The target was a bacterial enzyme of the catechol 2,3-dioxygenase-like lactoylglutathione lyase family. The site addressed was a mostly helical surface with a small contribution from loops, and the binder was a nanobody (VHH) of 119 residues. All structures and outcomes described here came from model predictions rather than experiments.

Target sequence: MIEGLSHITFITRDLDKMEEVLTTILDAKKIYDSGDRTFSLSKERFFDIGGVWVAIMEGDPLSEKTYNHVAFKMGVDEYDDRLQRIRSLGLEIREGRSRVPGEGQSIYFYDYDNHMFELHSGTLEERLKRYAAG

Starting nanobody sequence: QVQLQESGGGLVQAGGSLRLSCAASGYIFSIVSMGWYRQAPGKEREFVAAITRSGDTGYADSVKGRFTISRDNAKNTVYLQMNSLKPEDTAVYYCAAATLLGGKYNRYWGQGTQVTVSS

Co-folded model of the target and the binder:
Amino acid sequence: MIEGLSHITFITRDLDKMEEVLTTILDAKKIYDSGDRTFSLSKERFFDIGGVWVAIMEGDPLSEKTYNHVAFKMGVDEYDDRLQRIRSLGLEIREGRSRVPGEGQSIYFYDYDNHMFELHSGTLEERLKRYAAG
Amino acid sequence: QVQLQESGGGLVQAGGSLRLSCAASGYIFSIVSMGWYRQAPGKEREFVAAITRSGDTGYADSVKGRFTISRDNAKNTVYLQMNSLKPEDTAVYYCAAATLLGGKYNRYWGQGTQVTVSS
């Protein structure tokens, strides 16, 4: 049986910059840091973000931006604070504002390595209720 | 605690230039980013530019190509070079610092400096 998501891995050219993105914007708590050890394929760090294991590994980042993304849940009143945190790091933002009740709000942004992230305040249940209502 | 002191505002004719400065003091090692916001009369405070400790920069679309943010680490100071100024740039400009200390994110603001662009 598949028991759910274990972890997500992102490749970054600069572990320190990527860690700053995760800690500043996503409240990441660092769990593990390989340092200069040579036992793995590359240097890596592990984080806890809202109970999800997120790994970053040093390597060549994505060569272009796409719409492939990971969404993290934020609280319903977090939009302005999270937007300012993203802006403080100089990151490219694609602002999304839902004008439809029951869909929540979204912020899309790219990190320094072309990974797209989303912060989303809505739930799947709310979304399906909205769709069923037509 | 972080304290921010802006300077360099004033009156300038359209097409002119100004350079704003913001000196940080206090517990500056917690600063991850410094930047500028502005607030025109009757409007909400809006983002202008930011620079990270490592030198990454970001700009609002309305100022890209005209404004440049930079930093002097020896003086713990950030600068905003504002070129090709327009009357629409008239606002109080606020320096901001973002800090991360013990996992806690905070923002600090300066007192603001007035920029007035006359036609």

Residues were numbered sequentially along each chain, without an antibody numbering scheme. In the starting model, the nanobody's CDR1 placed V32 against target E20 and S33 against target S88, while framework residue F47 rested on target R87. In CDR2, A50 and T52 lay against target S88 and L89, and R53 and D56 formed salt bridges with target E20 and K17, respectively. In CDR3, L100 met target T23, Y105 lay across target T24 and R85, and R107 engaged target D81 and Q84. Each design introduced one or more swaps into the best nanobody so far, termed the incumbent, and was compared with it.

The first design carried T57A, at a CDR2 threonine that only grazed target G90. Its predicted affinity was annotated as an improvement over the starting nanobody, and it became the incumbent. The alanine remained at the fringe of G90, and elsewhere the salt bridge between binder R53 and target E20 was lost. These contacts did not explain the gain, although removing a β-branched side chain may have let CDR2 settle differently.

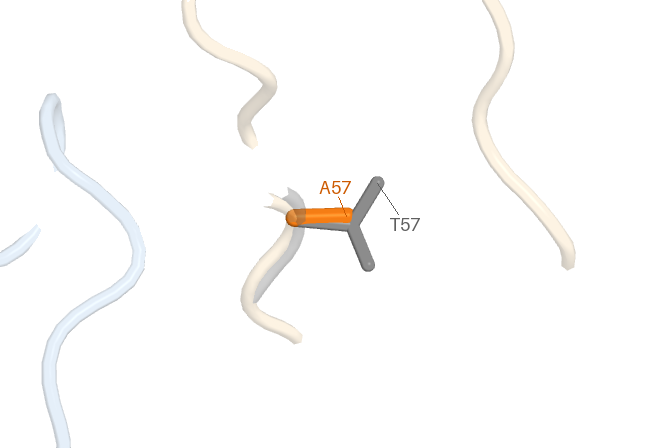
Close-up of T57A, with the old side chain gray and the new one orange; target residues, blue in the close-ups, were too distant to be drawn here. Only one of the repeated predictions is pictured each time, with dashes for its possible hydrogen bonds; only those that persist from model to model count as bonds in the text.

V32L lengthened a CDR1 side chain that lay against target E20. The predicted effect on affinity was strongly detrimental, and valine was kept. The leucine still met E20 and also reached target T24, so the added contact brought no benefit. The space beside this helix plausibly suited a compact side chain, with a longer one disturbing the fit of its neighbours.

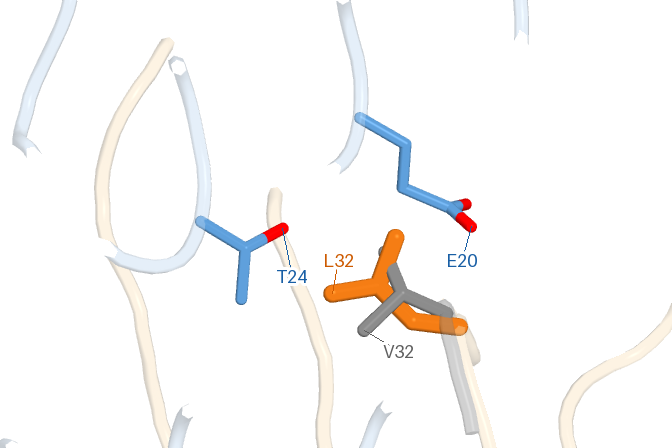
V32L with target residues E20 and T24.

G58Y put an aromatic ring on a CDR2 glycine in marginal contact with target G90. What the swap produced was much weaker predicted binding, and the incumbent stood. The variant could not be placed reliably on the target, leaving its contacts unknown. Glycine needs little room and adopts backbone conformations that other residues disfavor, and either property could have mattered beside this target loop.

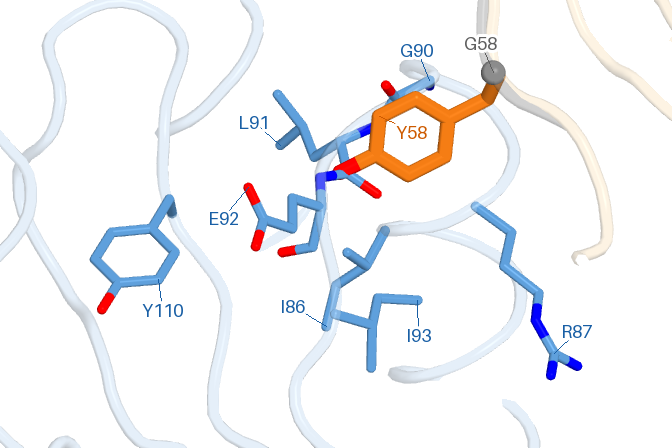
G58Y laid onto the incumbent's pose, with target residues including R87, G90, L91 and E92.

S33Y/A50V enlarged two residues that sat against target S88, one of them the CDR1 serine that hydrogen-bonded to its backbone. When these swaps were made, predicted binding went down sharply, and neither was retained. No dependable model of the complex emerged. Extra bulk may have held the nanobody away from a closely fitted helix, but the two swaps' contributions could not be separated.

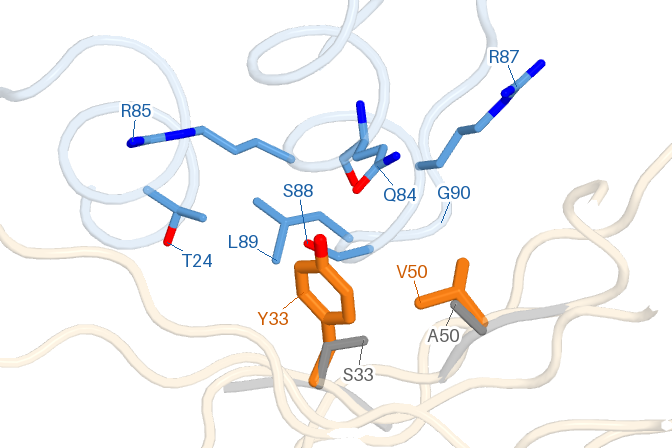
S33Y/A50V superimposed on the incumbent's pose, with target residues including R85, R87, S88 and L89.

S54Q replaced a CDR2 serine that brushed target K17. After the swap, the nanobody was expected to bind far more loosely, so the serine stayed. The glutamine made fuller contact with K17, which did not account for the loss. One possibility was that confining a flexible, polar amide cost more than the contact returned.

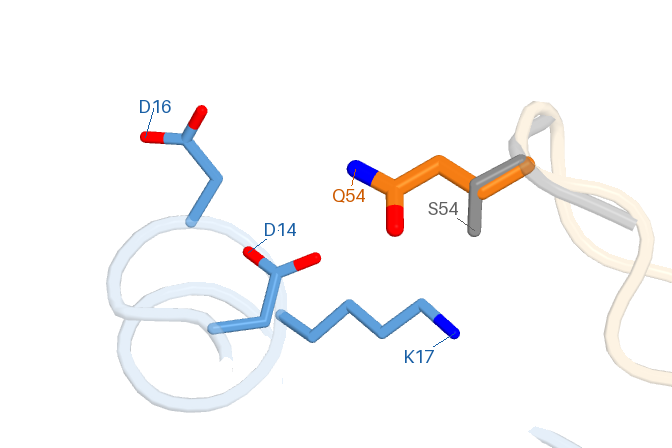
S54Q with target residues D14, D16 and K17.

S33N altered only the CDR1 serine that rested on target S88 and bonded to its backbone. The swap was evaluated for its effect on binding, and the computed call was highly unfavorable; it was discarded. The bound orientation was uncertain. Because asparagine can also form hydrogen bonds, the result suggested that polarity alone was insufficient and that the serine's small size or hydroxyl geometry mattered.

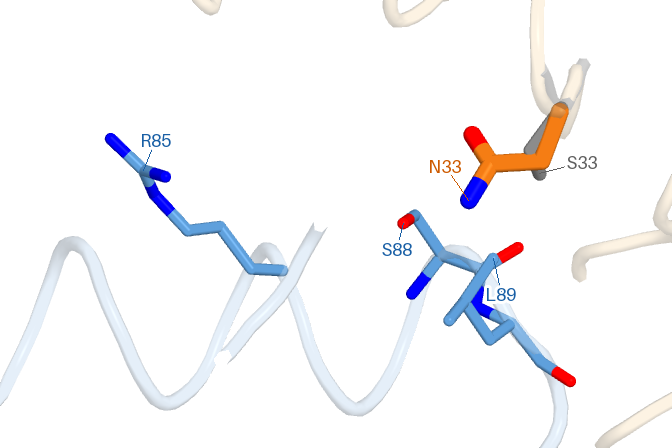
S33N laid onto the incumbent's pose, with target residues R85, S88 and L89.

S54N/D56R changed two CDR2 residues near target K17: the serine touched it lightly, whereas the aspartate formed a salt bridge with it and also lay against target Y112. Predicted affinity showed a steep decline from the incumbent, which was retained. New contacts could not be assigned with confidence. Exchanging a carboxylate for a positive charge beside a lysine probably turned attraction into repulsion, although the asparagine may also have contributed.

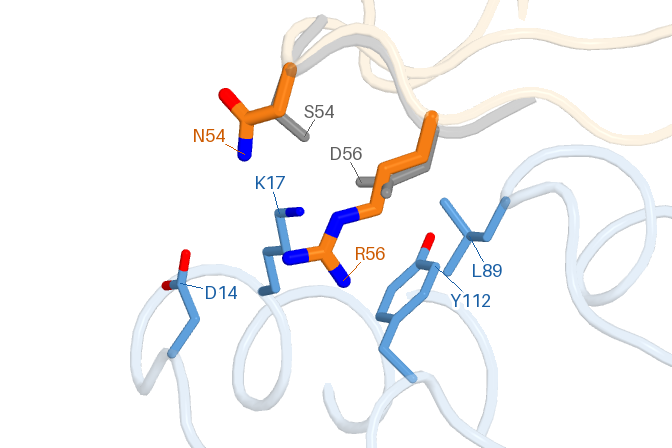
S54N/D56R overlaid on the incumbent's pose, with target residues D14, K17, L89 and Y112.

R107I removed a CDR3 arginine that formed a salt bridge with target D81 and both hydrogen-bonded to and leaned on target Q84. The modelled effect on affinity was severely detrimental, and the swap was dropped. The model gave no trustworthy binding geometry. Isoleucine could supply neither polar interaction, and its short, β-branched shape may have been unable to follow the arginine's path along Q84.

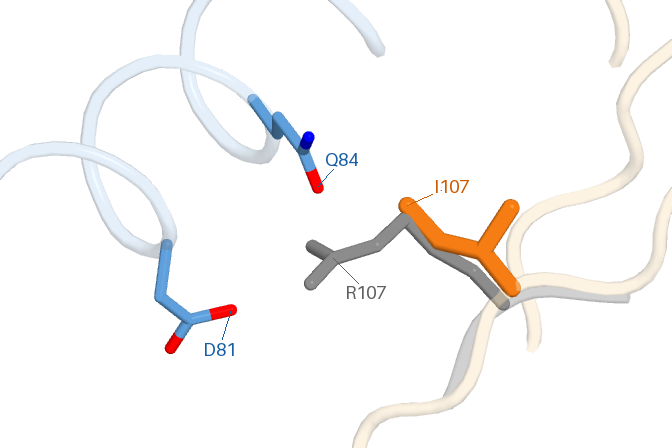
R107I with target residues D81 and Q84.

S54D introduced a negative charge at the CDR2 serine on the edge of target K17. Where the target was concerned, this produced much weaker computed binding, and the incumbent was unchanged. A salt bridge to the lysine was chemically conceivable, but there was no reliable complex to support one. The nearby acidic residues, target D16 and E20 and binder D56, may have made this a poor place for another carboxylate.

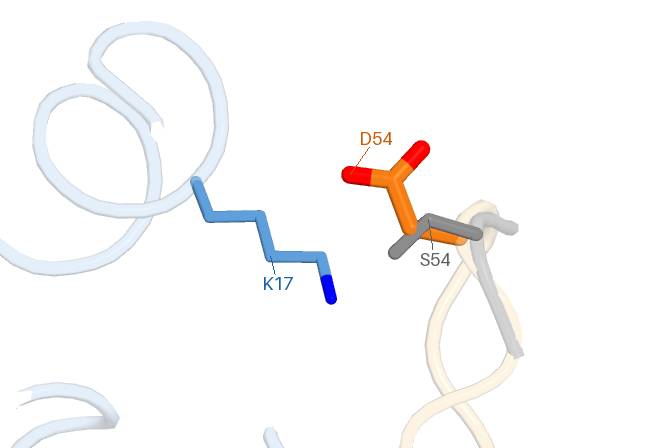
S54D laid onto the incumbent's pose, with target residue K17.

G58L/L100H combined swaps at the CDR2 glycine skirting target G90 and the CDR3 leucine resting on target T23. With both in place, predicted binding fell steeply, and the pair was set aside. The nanobody's position on the target was unresolved. As with G58Y, a large residue at binder position 58 may have been hard to accommodate, while the more polar histidine may have replaced the leucine's packing poorly. Neither swap was tested alone.

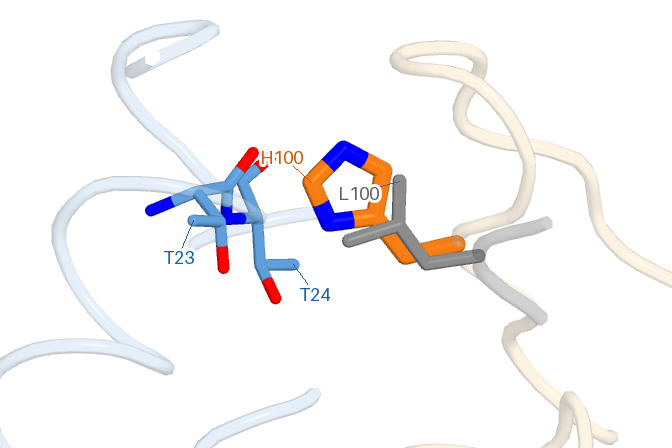
L100H superimposed on the incumbent's pose, with target residues T23 and T24.

S54F placed a phenyl ring at the CDR2 serine that made glancing contact with target K17. After this swap, the nanobody was predicted to bind more tightly, and T57A/S54F became the incumbent. The phenylalanine lay against target D16, K17 and E20, and the salt bridge from binder R53 to target E20 returned. Charged side chains have nonpolar methylene groups, and a flat, hydrophobic ring could plausibly cover these without the desolvation cost of an amide or carboxylate. That reading also fitted the poor showing of the designs with glutamine, asparagine or aspartate here.

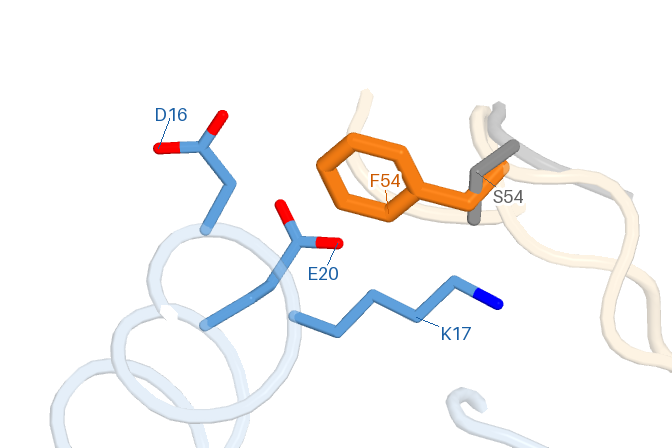
S54F with target residues D16, K17 and E20.

F54Y added a hydroxyl to the ring that spanned target D16, K17 and E20. The predicted affinity was annotated as a decline from the incumbent, and phenylalanine was kept. Tyrosine preserved the contacts with K17 and E20 but lost that with D16. The hydroxyl's need for space and hydration may have shifted the ring, suggesting that a wholly nonpolar aromatic side chain suited this patch better.

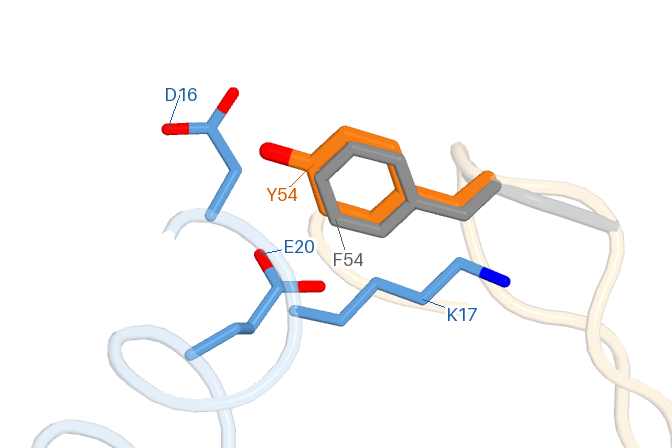
F54Y with target residues D16, K17 and E20.

S33K/R53L replaced the CDR1 serine bonded to the backbone of target S88 and the CDR2 arginine paired with target E20. The expected effect on affinity was very detrimental, and neither swap was carried forward. No well-defined complex was obtained. Lysine was probably too long for the serine's place, in keeping with the other enlargements there, and leucine could not form a salt bridge. Either change could have driven the loss.

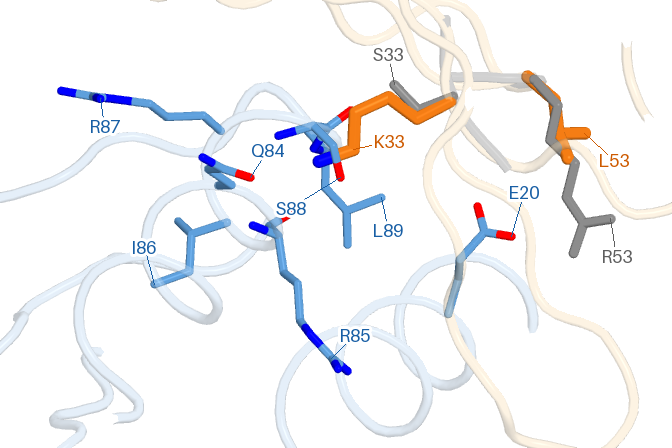
S33K/R53L overlaid on the incumbent's pose, with target residues including E20, R85, S88 and L89.

T52V/Y105R changed the CDR2 threonine next to target L89 and the CDR3 tyrosine lying across target T24 and R85. What the pair produced in the prediction was far weaker binding, so the incumbent remained. The variant's contacts could not be established. Valine resembles threonine in shape but lacks its hydroxyl, while arginine removed an aromatic surface and may have brought a positive charge close to R85. The latter was the larger chemical change, though its role was not isolated.

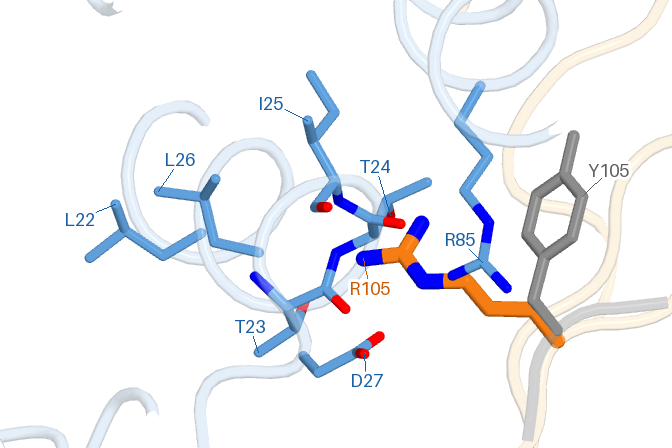
Y105R laid onto the incumbent's pose, with target residues including T23, T24, D27 and R85.

V32Y/R53H altered two partners of target E20, the CDR1 valine that pressed against it and the CDR2 arginine that balanced its charge. When both were swapped, modelled binding went down greatly, and the design was not kept. Its placement on the target was doubtful. Tyrosine may have crowded a position where leucine had already fared badly, and histidine, shorter and mostly uncharged, was unlikely to reproduce the arginine's salt bridge.

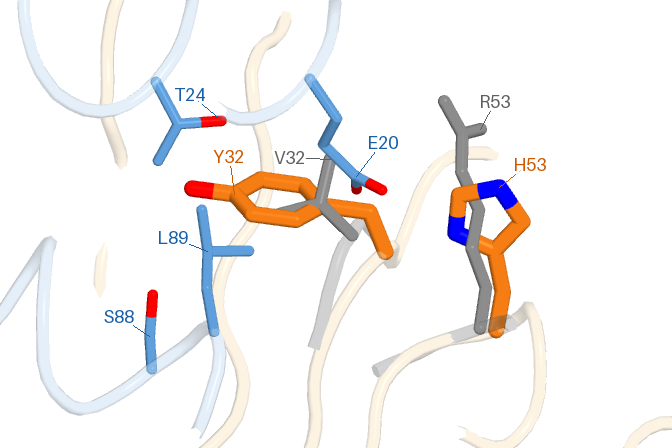
V32Y/R53H with target residues E20, T24, S88 and L89.

A57N installed an amide at the CDR2 alanine bordering target G90. After the swap, the nanobody was expected to bind about as before, and the incumbent kept its alanine. Asparagine likewise made only slight contact with G90, consistent with a peripheral position that tolerated either side chain. Neither residue has the β-branch of the original threonine.

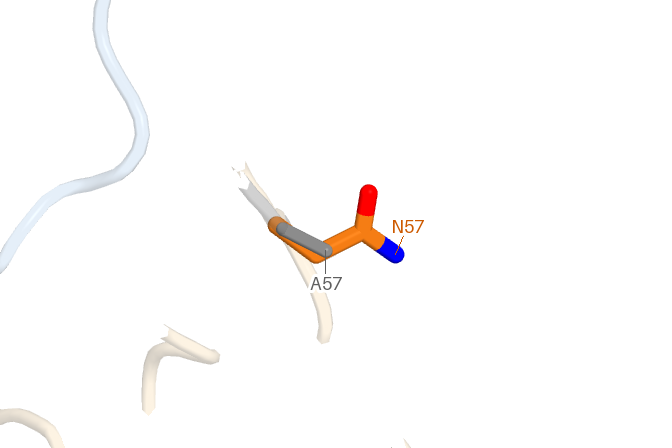
A57N, with no target residue near enough to be drawn.

F29P/R107M changed a CDR1 phenylalanine with no persistent target contact and the CDR3 arginine, which in this incumbent rested on target Q84 without its earlier salt bridge or hydrogen bond. The pair was evaluated for its effect on binding, and the computed call was favorable, making this design the incumbent. Methionine maintained the contact with Q84, and proline made no lasting contact with the target. Being long and unbranched, methionine may have mimicked the arginine's aliphatic stem where isoleucine could not, while proline may have stiffened CDR1. The contacts did not explain the gain, and it could not be credited to either swap alone.

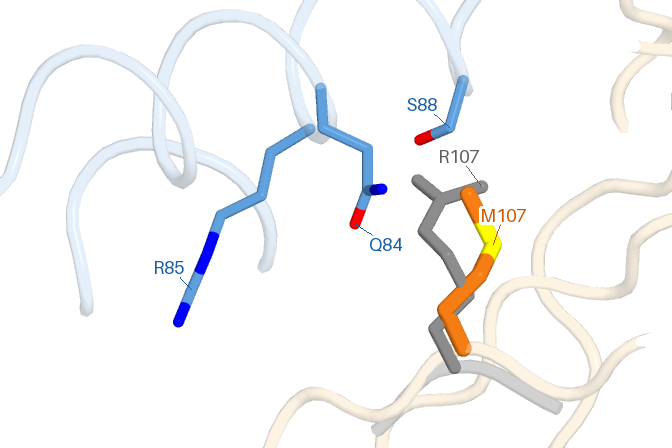
R107M with target residues Q84, R85 and S88.

G58Y/Y105S enlarged the CDR2 glycine near target G90 and shortened the CDR3 tyrosine that covered target T24 and R85. Predicted affinity registered a large decline from the incumbent, and both swaps were rejected. No bound arrangement could be specified reliably. G58Y had already been damaging alone in an earlier background and may have sufficed here, so any further cost of losing the CDR3 ring remained uncertain.

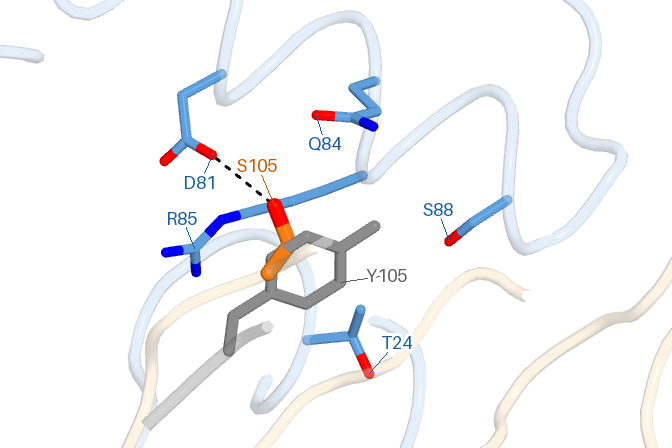
Y105S with target residues T24, D81, Q84, R85 and S88.

The best design overall was F29P/S54F/T57A/R107M. It was predicted to bind far better than the starting nanobody, and its interface was modelled with confidence.

Final nanobody sequence: QVQLQESGGGLVQAGGSLRLSCAASGYIPSIVSMGWYRQAPGKEREFVAAITRFGDAGYADSVKGRFTISRDNAKNTVYLQMNSLKPEDTAVYYCAAATLLGGKYNMYWGQGTQVTVSS

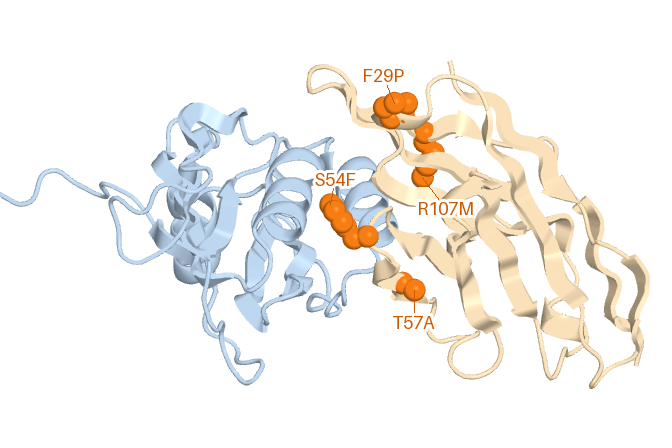
The whole final complex, with the target pale blue, the nanobody pale orange and the side chains that differ from the start shown as orange spheres.

Taken together, the predictions favored a nanobody that met the target surface around D16, K17 and E20 with a nonpolar ring and complementary charges. Phenylalanine was the preferred residue at binder position 54, where tyrosine was poorer and glutamine and aspartate fell well below even serine. Beside it, binder R53 paired with target E20, and binder D56 paired with target K17 while resting on target Y112. Designs lacking either charge fared badly, although each carried a second swap.

Compact side chains were favored at several other binder positions: valine at 32 against target E20, serine at 33 for the backbone hydrogen bond to target S88, and glycine at 58 beside target G90. Binder F47, A50 and T52 covered target R87, S88 and L89, but their individual requirements were not isolated. At the peripheral binder position 57, alanine was preferred to threonine, and asparagine served about as well as alanine.

In CDR3, the favored design kept an aliphatic L100 on target T23 and an aromatic Y105 across target T24 and R85, both varied only in paired swaps. Binder position 107 appeared to need a long, flexible side chain along target Q84, either arginine or, in the best design, methionine accompanied by P29. The predictions argued against added bulk at binder positions 32, 33 and 58, an amide or acid at 54, and isoleucine at 107, and, less directly, against placing positive charge opposite target K17 or R85.